Engineer: The target is single-stranded DNA-binding protein from Clostridia: MNNVSLVGRLAGDPGLRYTEGGTALAGFVLAVDRPYTDENGEKEVEFIKIVAFGKVGEACAKYLSKGRRVGVGGSLRTARWQGEDGRSRQRVEVVARMVEFLDGKHRYEQNANEENEGSESNG

The starting nanobody, numbered sequentially along its chain, is: QVQLVESGGGSVQAGGSLRLSCAASGQFSRIKAVGWFRQAPGKEREGVAALDTDYGITYYADSVKGRFTVSLDNAKNTVYLQMNSLKPEDTALYYCAATLDDPKFYLRPEEYKYWGQGTQVTVSA

Backbone model:
Amino acid sequence: MNNVSLVGRLAGDPGLRYTEGGTALAGFVLAVDRPYTDENGEKEVEFIKIVAFGKVGEACAKYLSKGRRVGVGGSLRTARWQGEDGRSRQRVEVVARMVEFLDGKHRYEQNANEENEGSESNG
Amino acid sequence: QVQLVESGGGSVQAGGSLRLSCAASGQFSRIKAVGWFRQAPGKEREGVAALDTDYGITYYADSVKGRFTVSLDNAKNTVYLQMNSLKPEDTALYYCAATLDDPKFYLRPEEYKYWGQGTQVTVSA
């Protein structure tokens, strides 16, 4: 069994590209608080790369941006590559089967002007 | 070993466009992230735009969002920074940087180990 559940906030805007078969491939980094504080009383944060395919991926790329809060259900996988001297390096990633947007629907706290121009290109 | 060479800098009037290029030599497949940074006189080097090479996740400083686009041409091992709607405030020495590891913060200069020599961008009012 390979199953993982995460809650956190996006550390950057999702990437989106398409495979040769036309399947969407979205990626983003999720910042997840660790349950403990360090010796200085500060919370530690884990940065977990999330990959989402197809309609899940398209929705992530369309509606998510840095700072948005999501729940992710999926499976762990290992990405591997060679480092500078040929040594093997690896990263654990989550392949998302489900991404739940947790900021809720348009909350009614917006009192400022809504300038949506450029808001989709949040760096 | 990775070497980076920037090109495409120059002078332009406000509202104009420039495209910076960053040619990577050495083992391109080892690069995990590429970032563009800039430094104006009297200021600290700041992140402008970055991408991861695995999935194309991009990061932009708020000051350039919507105006600048970072992209990658795998066939040429070249990263581009398309700069549109340039402002005098964009005047700076622009650097390309790369790392072989995953950054936590893609726009922080401390995350990058390989740096180019820089290319000057000057935007006239």

Analyst: All structures and binding outcomes here are computer predictions rather than measurements.

Engineer: What does L100→F + D102→W do in CDR3?

Analyst: It is predicted to boost binding and becomes the working design. F100 keeps leucine's backbone hydrogen bond to target W81 and its contact with target E84. W102 gives up a salt bridge to target R91 but lies against both R91 and K49, whose long side chains can suit a broad ring. The binder also shifts, so neither swap gets sole credit.

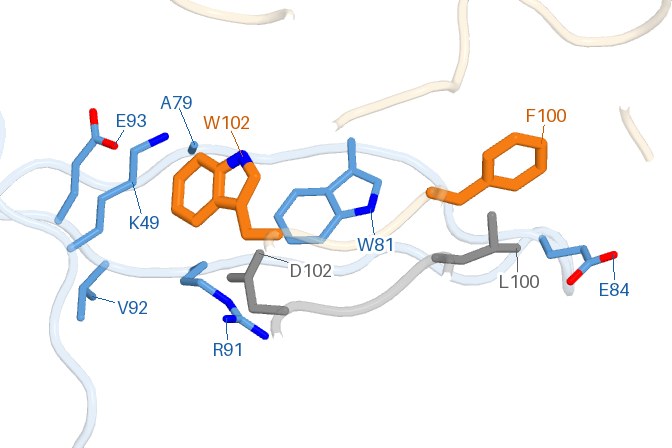
L100→F + D102→W near target K49, W81, E84 and R91, with old side chains gray, new ones orange and target residues blue. Dashes in these pictures mark polar contacts in a single prediction; the discussion ignores those that don't recur across predictions.

Engineer: How about I57→T + Y59→N in CDR2?

Analyst: That mutant scores far below the working design. Binder I57 rests on target G15, L16 and L25 through G27, while binder Y59 covers target P14, G15 and G27. Smaller polar side chains probably cover this surface poorly, though the mutant has no reliable placement to inspect.

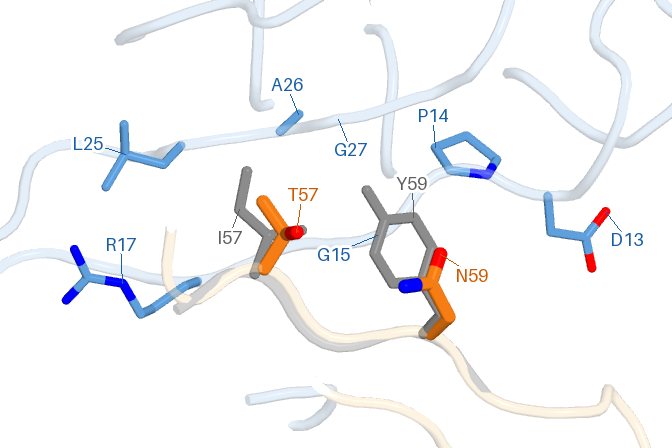
I57→T + Y59→N overlaid on the working design's pose, near target P14, G15, L25 and G27.

Engineer: And larger side chains, G56→Y + I57→W?

Analyst: Predicted binding diminishes sharply. Binder G56 only grazes target R17, and binder I57 already sits against the target's strands. Two bulky rings may crowd that spot, but no dependable complex emerges to show it.

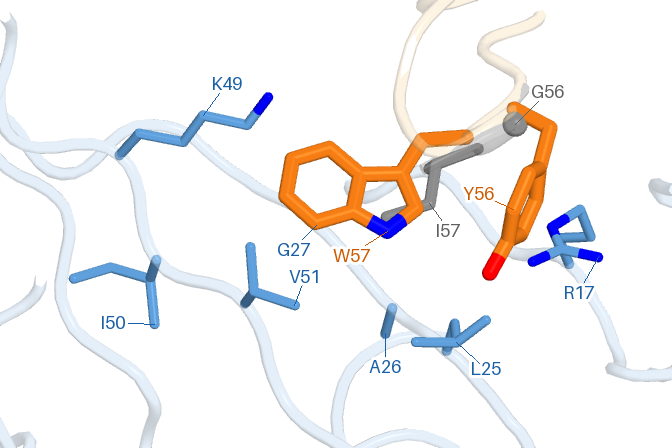
G56→Y + I57→W overlaid on the working design's pose, near target R17, L25 and G27.

Engineer: What happens with Y114→R in CDR3?

Analyst: It comes out ahead in the prediction and is carried forward. Tyrosine hydrogen-bonds to target E84, whereas arginine lies against it and forms a salt bridge. Pairing opposite charges plausibly explains the gain. Binder R30 also picks up a hydrogen bond to that glutamate's backbone, although binder Y106 loses one to target K49.

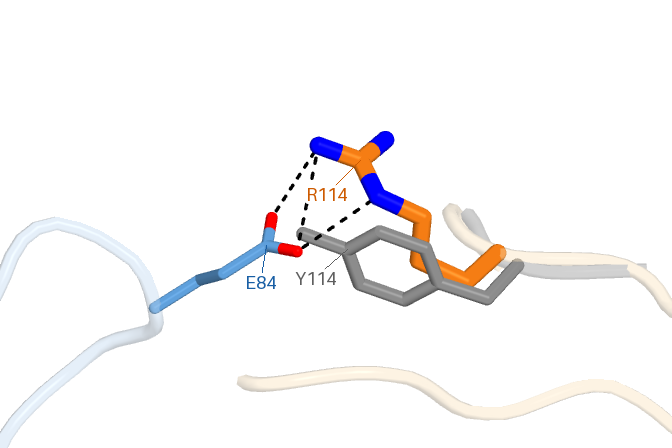
Y114→R beside target E84.

Engineer: What about R30→Q + F100→K?

Analyst: The pair is predicted to diminish binding greatly. In CDR1, R30 lies along target Q82, G83 and E84, but glutamine makes no lasting contact. K100 keeps the backbone bond to target W81 and adds one to E84, while the binder shifts. Losing either the arginine's hold or the phenylalanine ring could be responsible.

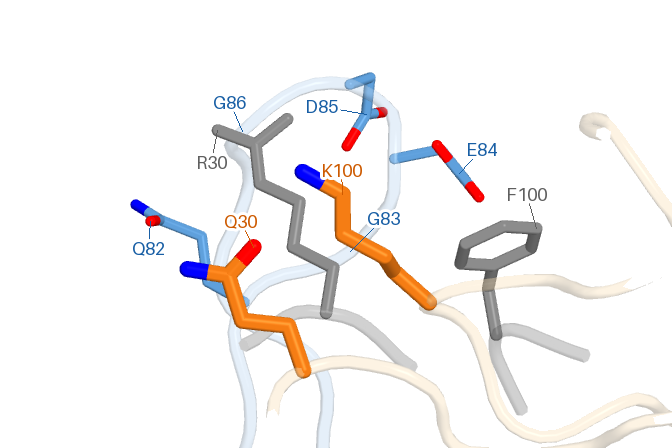
R30→Q + F100→K beside target Q82, G83 and E84.

Engineer: How does Y59→W + F100→Q fare?

Analyst: It falls far behind in the prediction. W59 still covers target G15 and G27, trading contact with P14 for a hydrogen bond to the D13 backbone. Q100 adds a backbone bond to target E84. Meanwhile binder D101 and R114 lose their packing against target W81 and E84, respectively, which may outweigh the new bonds.

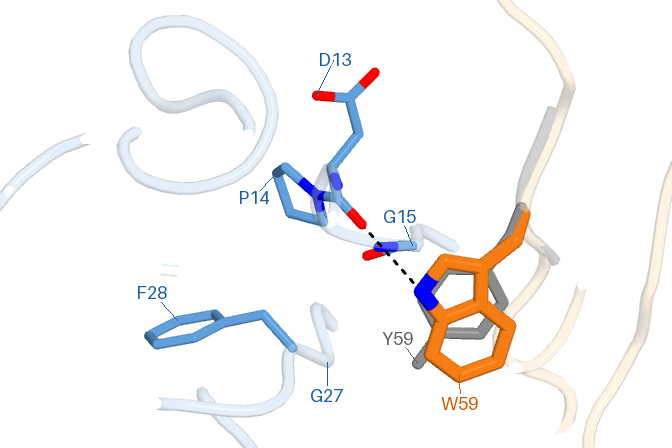
Y59→W beside target D13, P14, G15 and G27.

Engineer: And G56→A + Y59→K?

Analyst: This one scores far below the working design, with no trustworthy binding arrangement. A flexible, charged lysine is probably a poor substitute for a flat ring over target P14, G15 and G27. The effect of alanine near target R17 cannot be separated out.

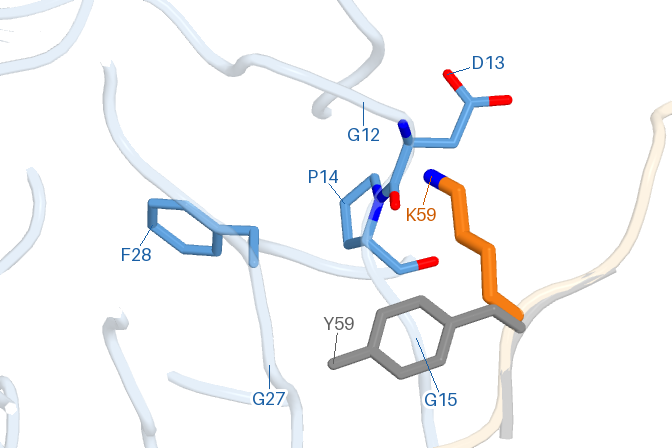
Y59→K overlaid on the working design's pose, near target P14, G15 and G27.

Engineer: What if the swaps are Y55→F + F100→Y?

Analyst: They are predicted to diminish binding steeply. Binder Y55 hydrogen-bonds to target R77 and E93. Phenylalanine stays against target K49 and V51 but lacks the hydroxyl for those bonds. Y100 adds a backbone bond to target E84, while binder R30 loses its own bond there and the pose shifts. Either swap could be costly.

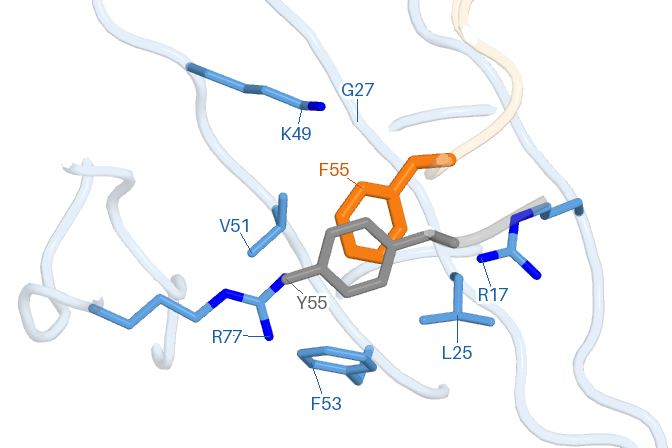
Y55→F among target L25, K49, V51, F53 and R77.

Engineer: And Y55→F + Y59→D?

Analyst: That also lands far behind in the prediction, and its placement is uncertain. It removes the hydroxyl serving target R77 and E93 along with the ring over target P14 and G15. The new aspartate might also be repelled by nearby target D13.

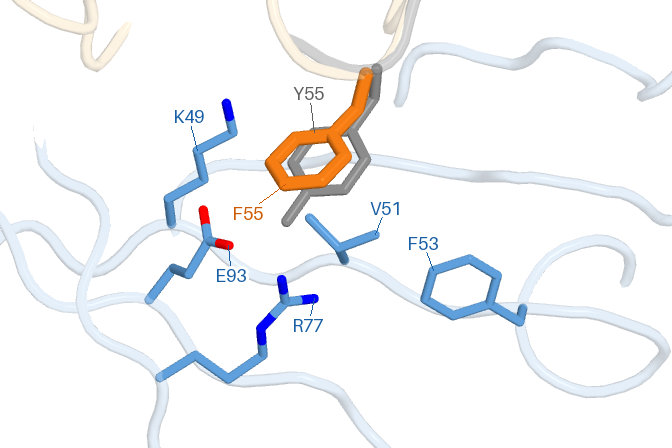
Y55→F overlaid on the working design's pose, near target K49, V51, R77 and E93.

Engineer: What does D52→A do alone?

Analyst: It greatly diminishes predicted binding. Binder D52 forms a salt bridge with target K49, which alanine cannot do, and the mutant finds no convincing fit. As a lone swap, it suggests that this charge pair helps anchor CDR2.

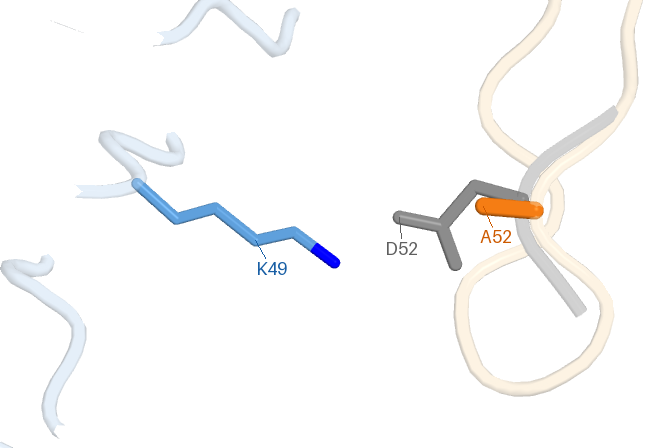
D52→A overlaid on the working design's pose, beside target K49.

Engineer: How about P103→L + R114→H?

Analyst: The mutant scores far below the working design. H114 retains contact with target E84, but a hydrogen bond replaces the salt bridge, consistent with positive charge mattering there. Binder P103 only brushes target V29, and leucine finds no stable partner. Losing proline's rigidity may also contribute, as the binder changes position.

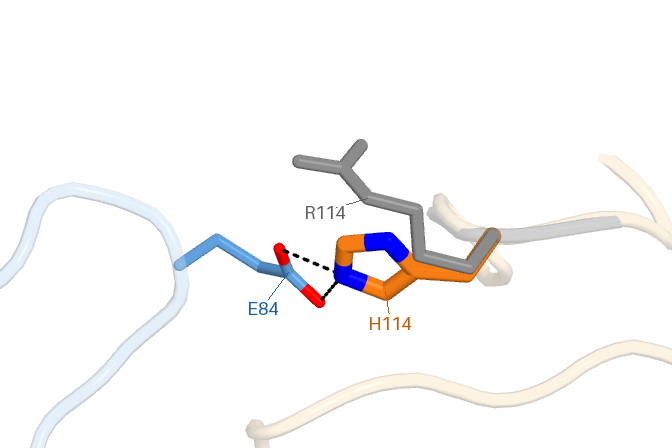
R114→H beside target E84, with the earlier binder overlaid on the new pose.

Engineer: What comes of D54→E + F105→R?

Analyst: Binding is predicted to diminish markedly, and no clear pose emerges. Binder D54 has only a marginal contact with target K49, while binder F105 rests against target A11 and F47. Arginine may suit that nonpolar patch poorly, or the longer glutamate may disturb CDR2.

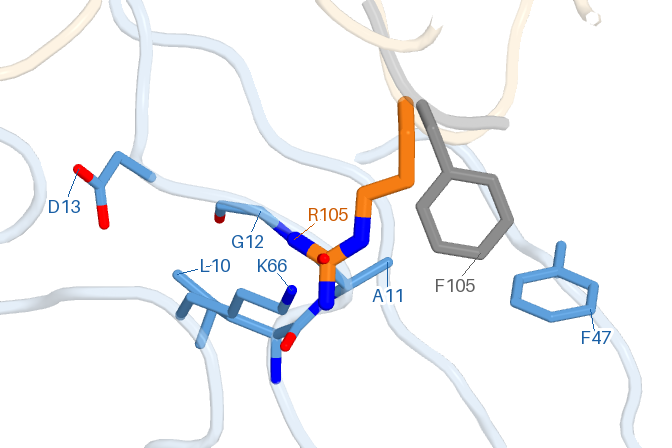
F105→R overlaid on the working design's pose, near target A11, F47 and K66.

Engineer: And G56→E + F105→S?

Analyst: This pair scores above the working design and replaces it. E56 settles against target R17, which glycine hardly reaches. Their charges are complementary, though no salt bridge appears. S105 only skims target A11 and G12, so the ring's contact with target F47 seems dispensable here. An unfavorable approach between binder R108 and target K66 disappears, as does a salt bridge from binder K65 to target D13. Which swap helps is unresolved.

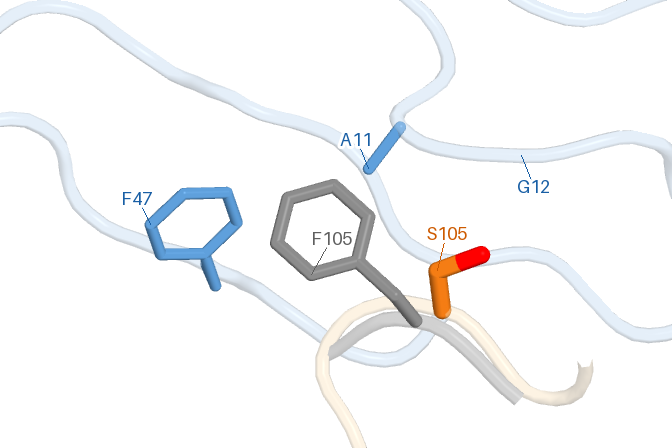
F105→S near target A11, G12 and F47.

Engineer: What about K32→I in CDR1?

Analyst: It comes out far behind in the prediction. Binder K32 lies against target W81, and lysine's long, flexible chain can sit well along an aromatic ring. Branched isoleucine may not reproduce that fit, but there is no reliable structure to confirm it.

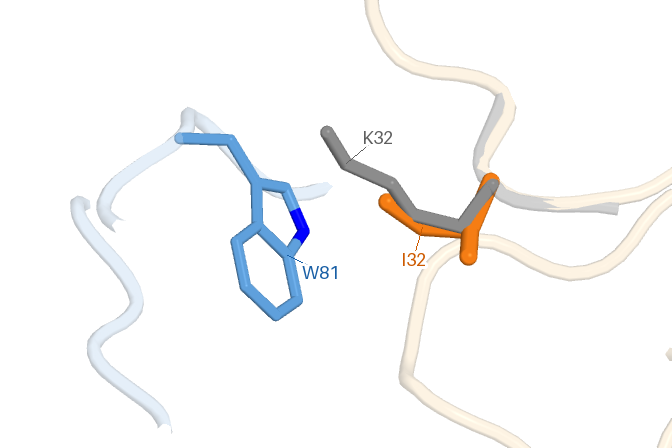
K32→I overlaid on the working design's pose, beside target W81.

Engineer: How does F100→Y do by itself?

Analyst: It scores far below the working design. Y100 keeps the backbone bond to target W81, adds one to E84 and touches G83. Binder R30, however, loses its hydrogen bonds to target Q82 and E84 and bonds to the G83 backbone instead. That rearrangement may be the cost, though with other bonds gained, the contacts do not readily explain so large a drop.

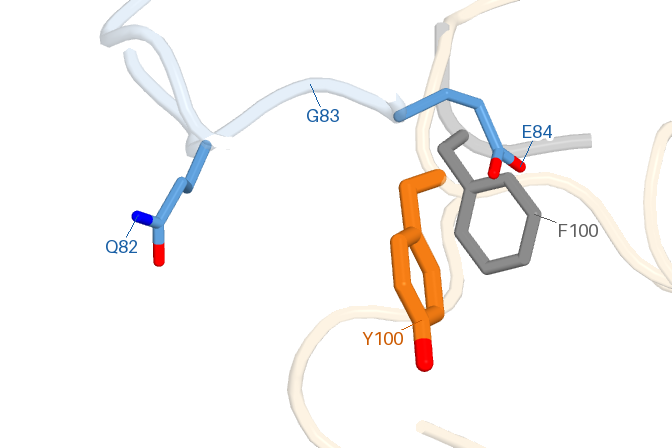
F100→Y beside target Q82, G83 and E84.

Engineer: And R30→K + E56→Y?

Analyst: That mutant comes out behind in the prediction. K30 keeps the charge but scarcely reaches target Q82, G83 and E84, losing arginine's hydrogen bonds. Y56 still lies against target R17, without a complementary charge. The binder shifts, and its Y55 loses a backbone bond to that arginine. Both swaps may contribute.

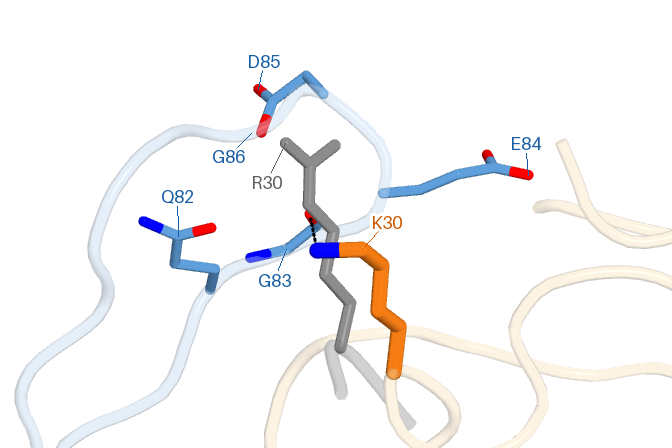
R30→K beside target Q82, G83 and E84.

Engineer: Which design is best overall?

Analyst: The one carrying G56→E + L100→F + D102→W + F105→S + Y114→R, which scores far above the start and has a confidently predicted interface: QVQLVESGGGSVQAGGSLRLSCAASGQFSRIKAVGWFRQAPGKEREGVAALDTDYEITYYADSVKGRFTVSLDNAKNTVYLQMNSLKPEDTALYYCAATFDWPKSYLRPEEYKRWGQGTQVTVSA

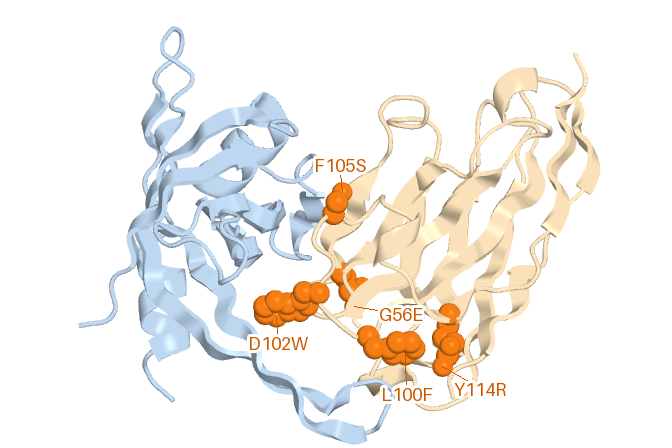
The whole final complex, with the target pale blue, the binder pale orange and side chains that differ from the start as orange spheres.

Engineer: What does this target want from a binder?

Analyst: The predictions favor a CDR2 fitted to the target's strands. That means acidic D52 for target K49, and Y55 with its hydroxyl toward target R77 and E93. It also means E56 against target R17, with nonpolar I57 and aromatic Y59 over target G15 and G27.

In CDR1 and CDR3, they favor R30 along target Q82 through E84, K32 on target W81 and positive R114 at target E84. They also favor phenylalanine at binder position 100 and a broad W102 against target K49 and R91.

Single swaps give the clearest evidence, supporting binder K32, D52, F100 and R114; the other preferences rest on paired swaps. The predictions argue against removing those charges, adding a hydroxyl at position 100, or putting small polar residues at 57 and 59. Extra hydrogen bonds alone are a poor guide, since every replacement of F100 gains one and each of those mutants scores lower.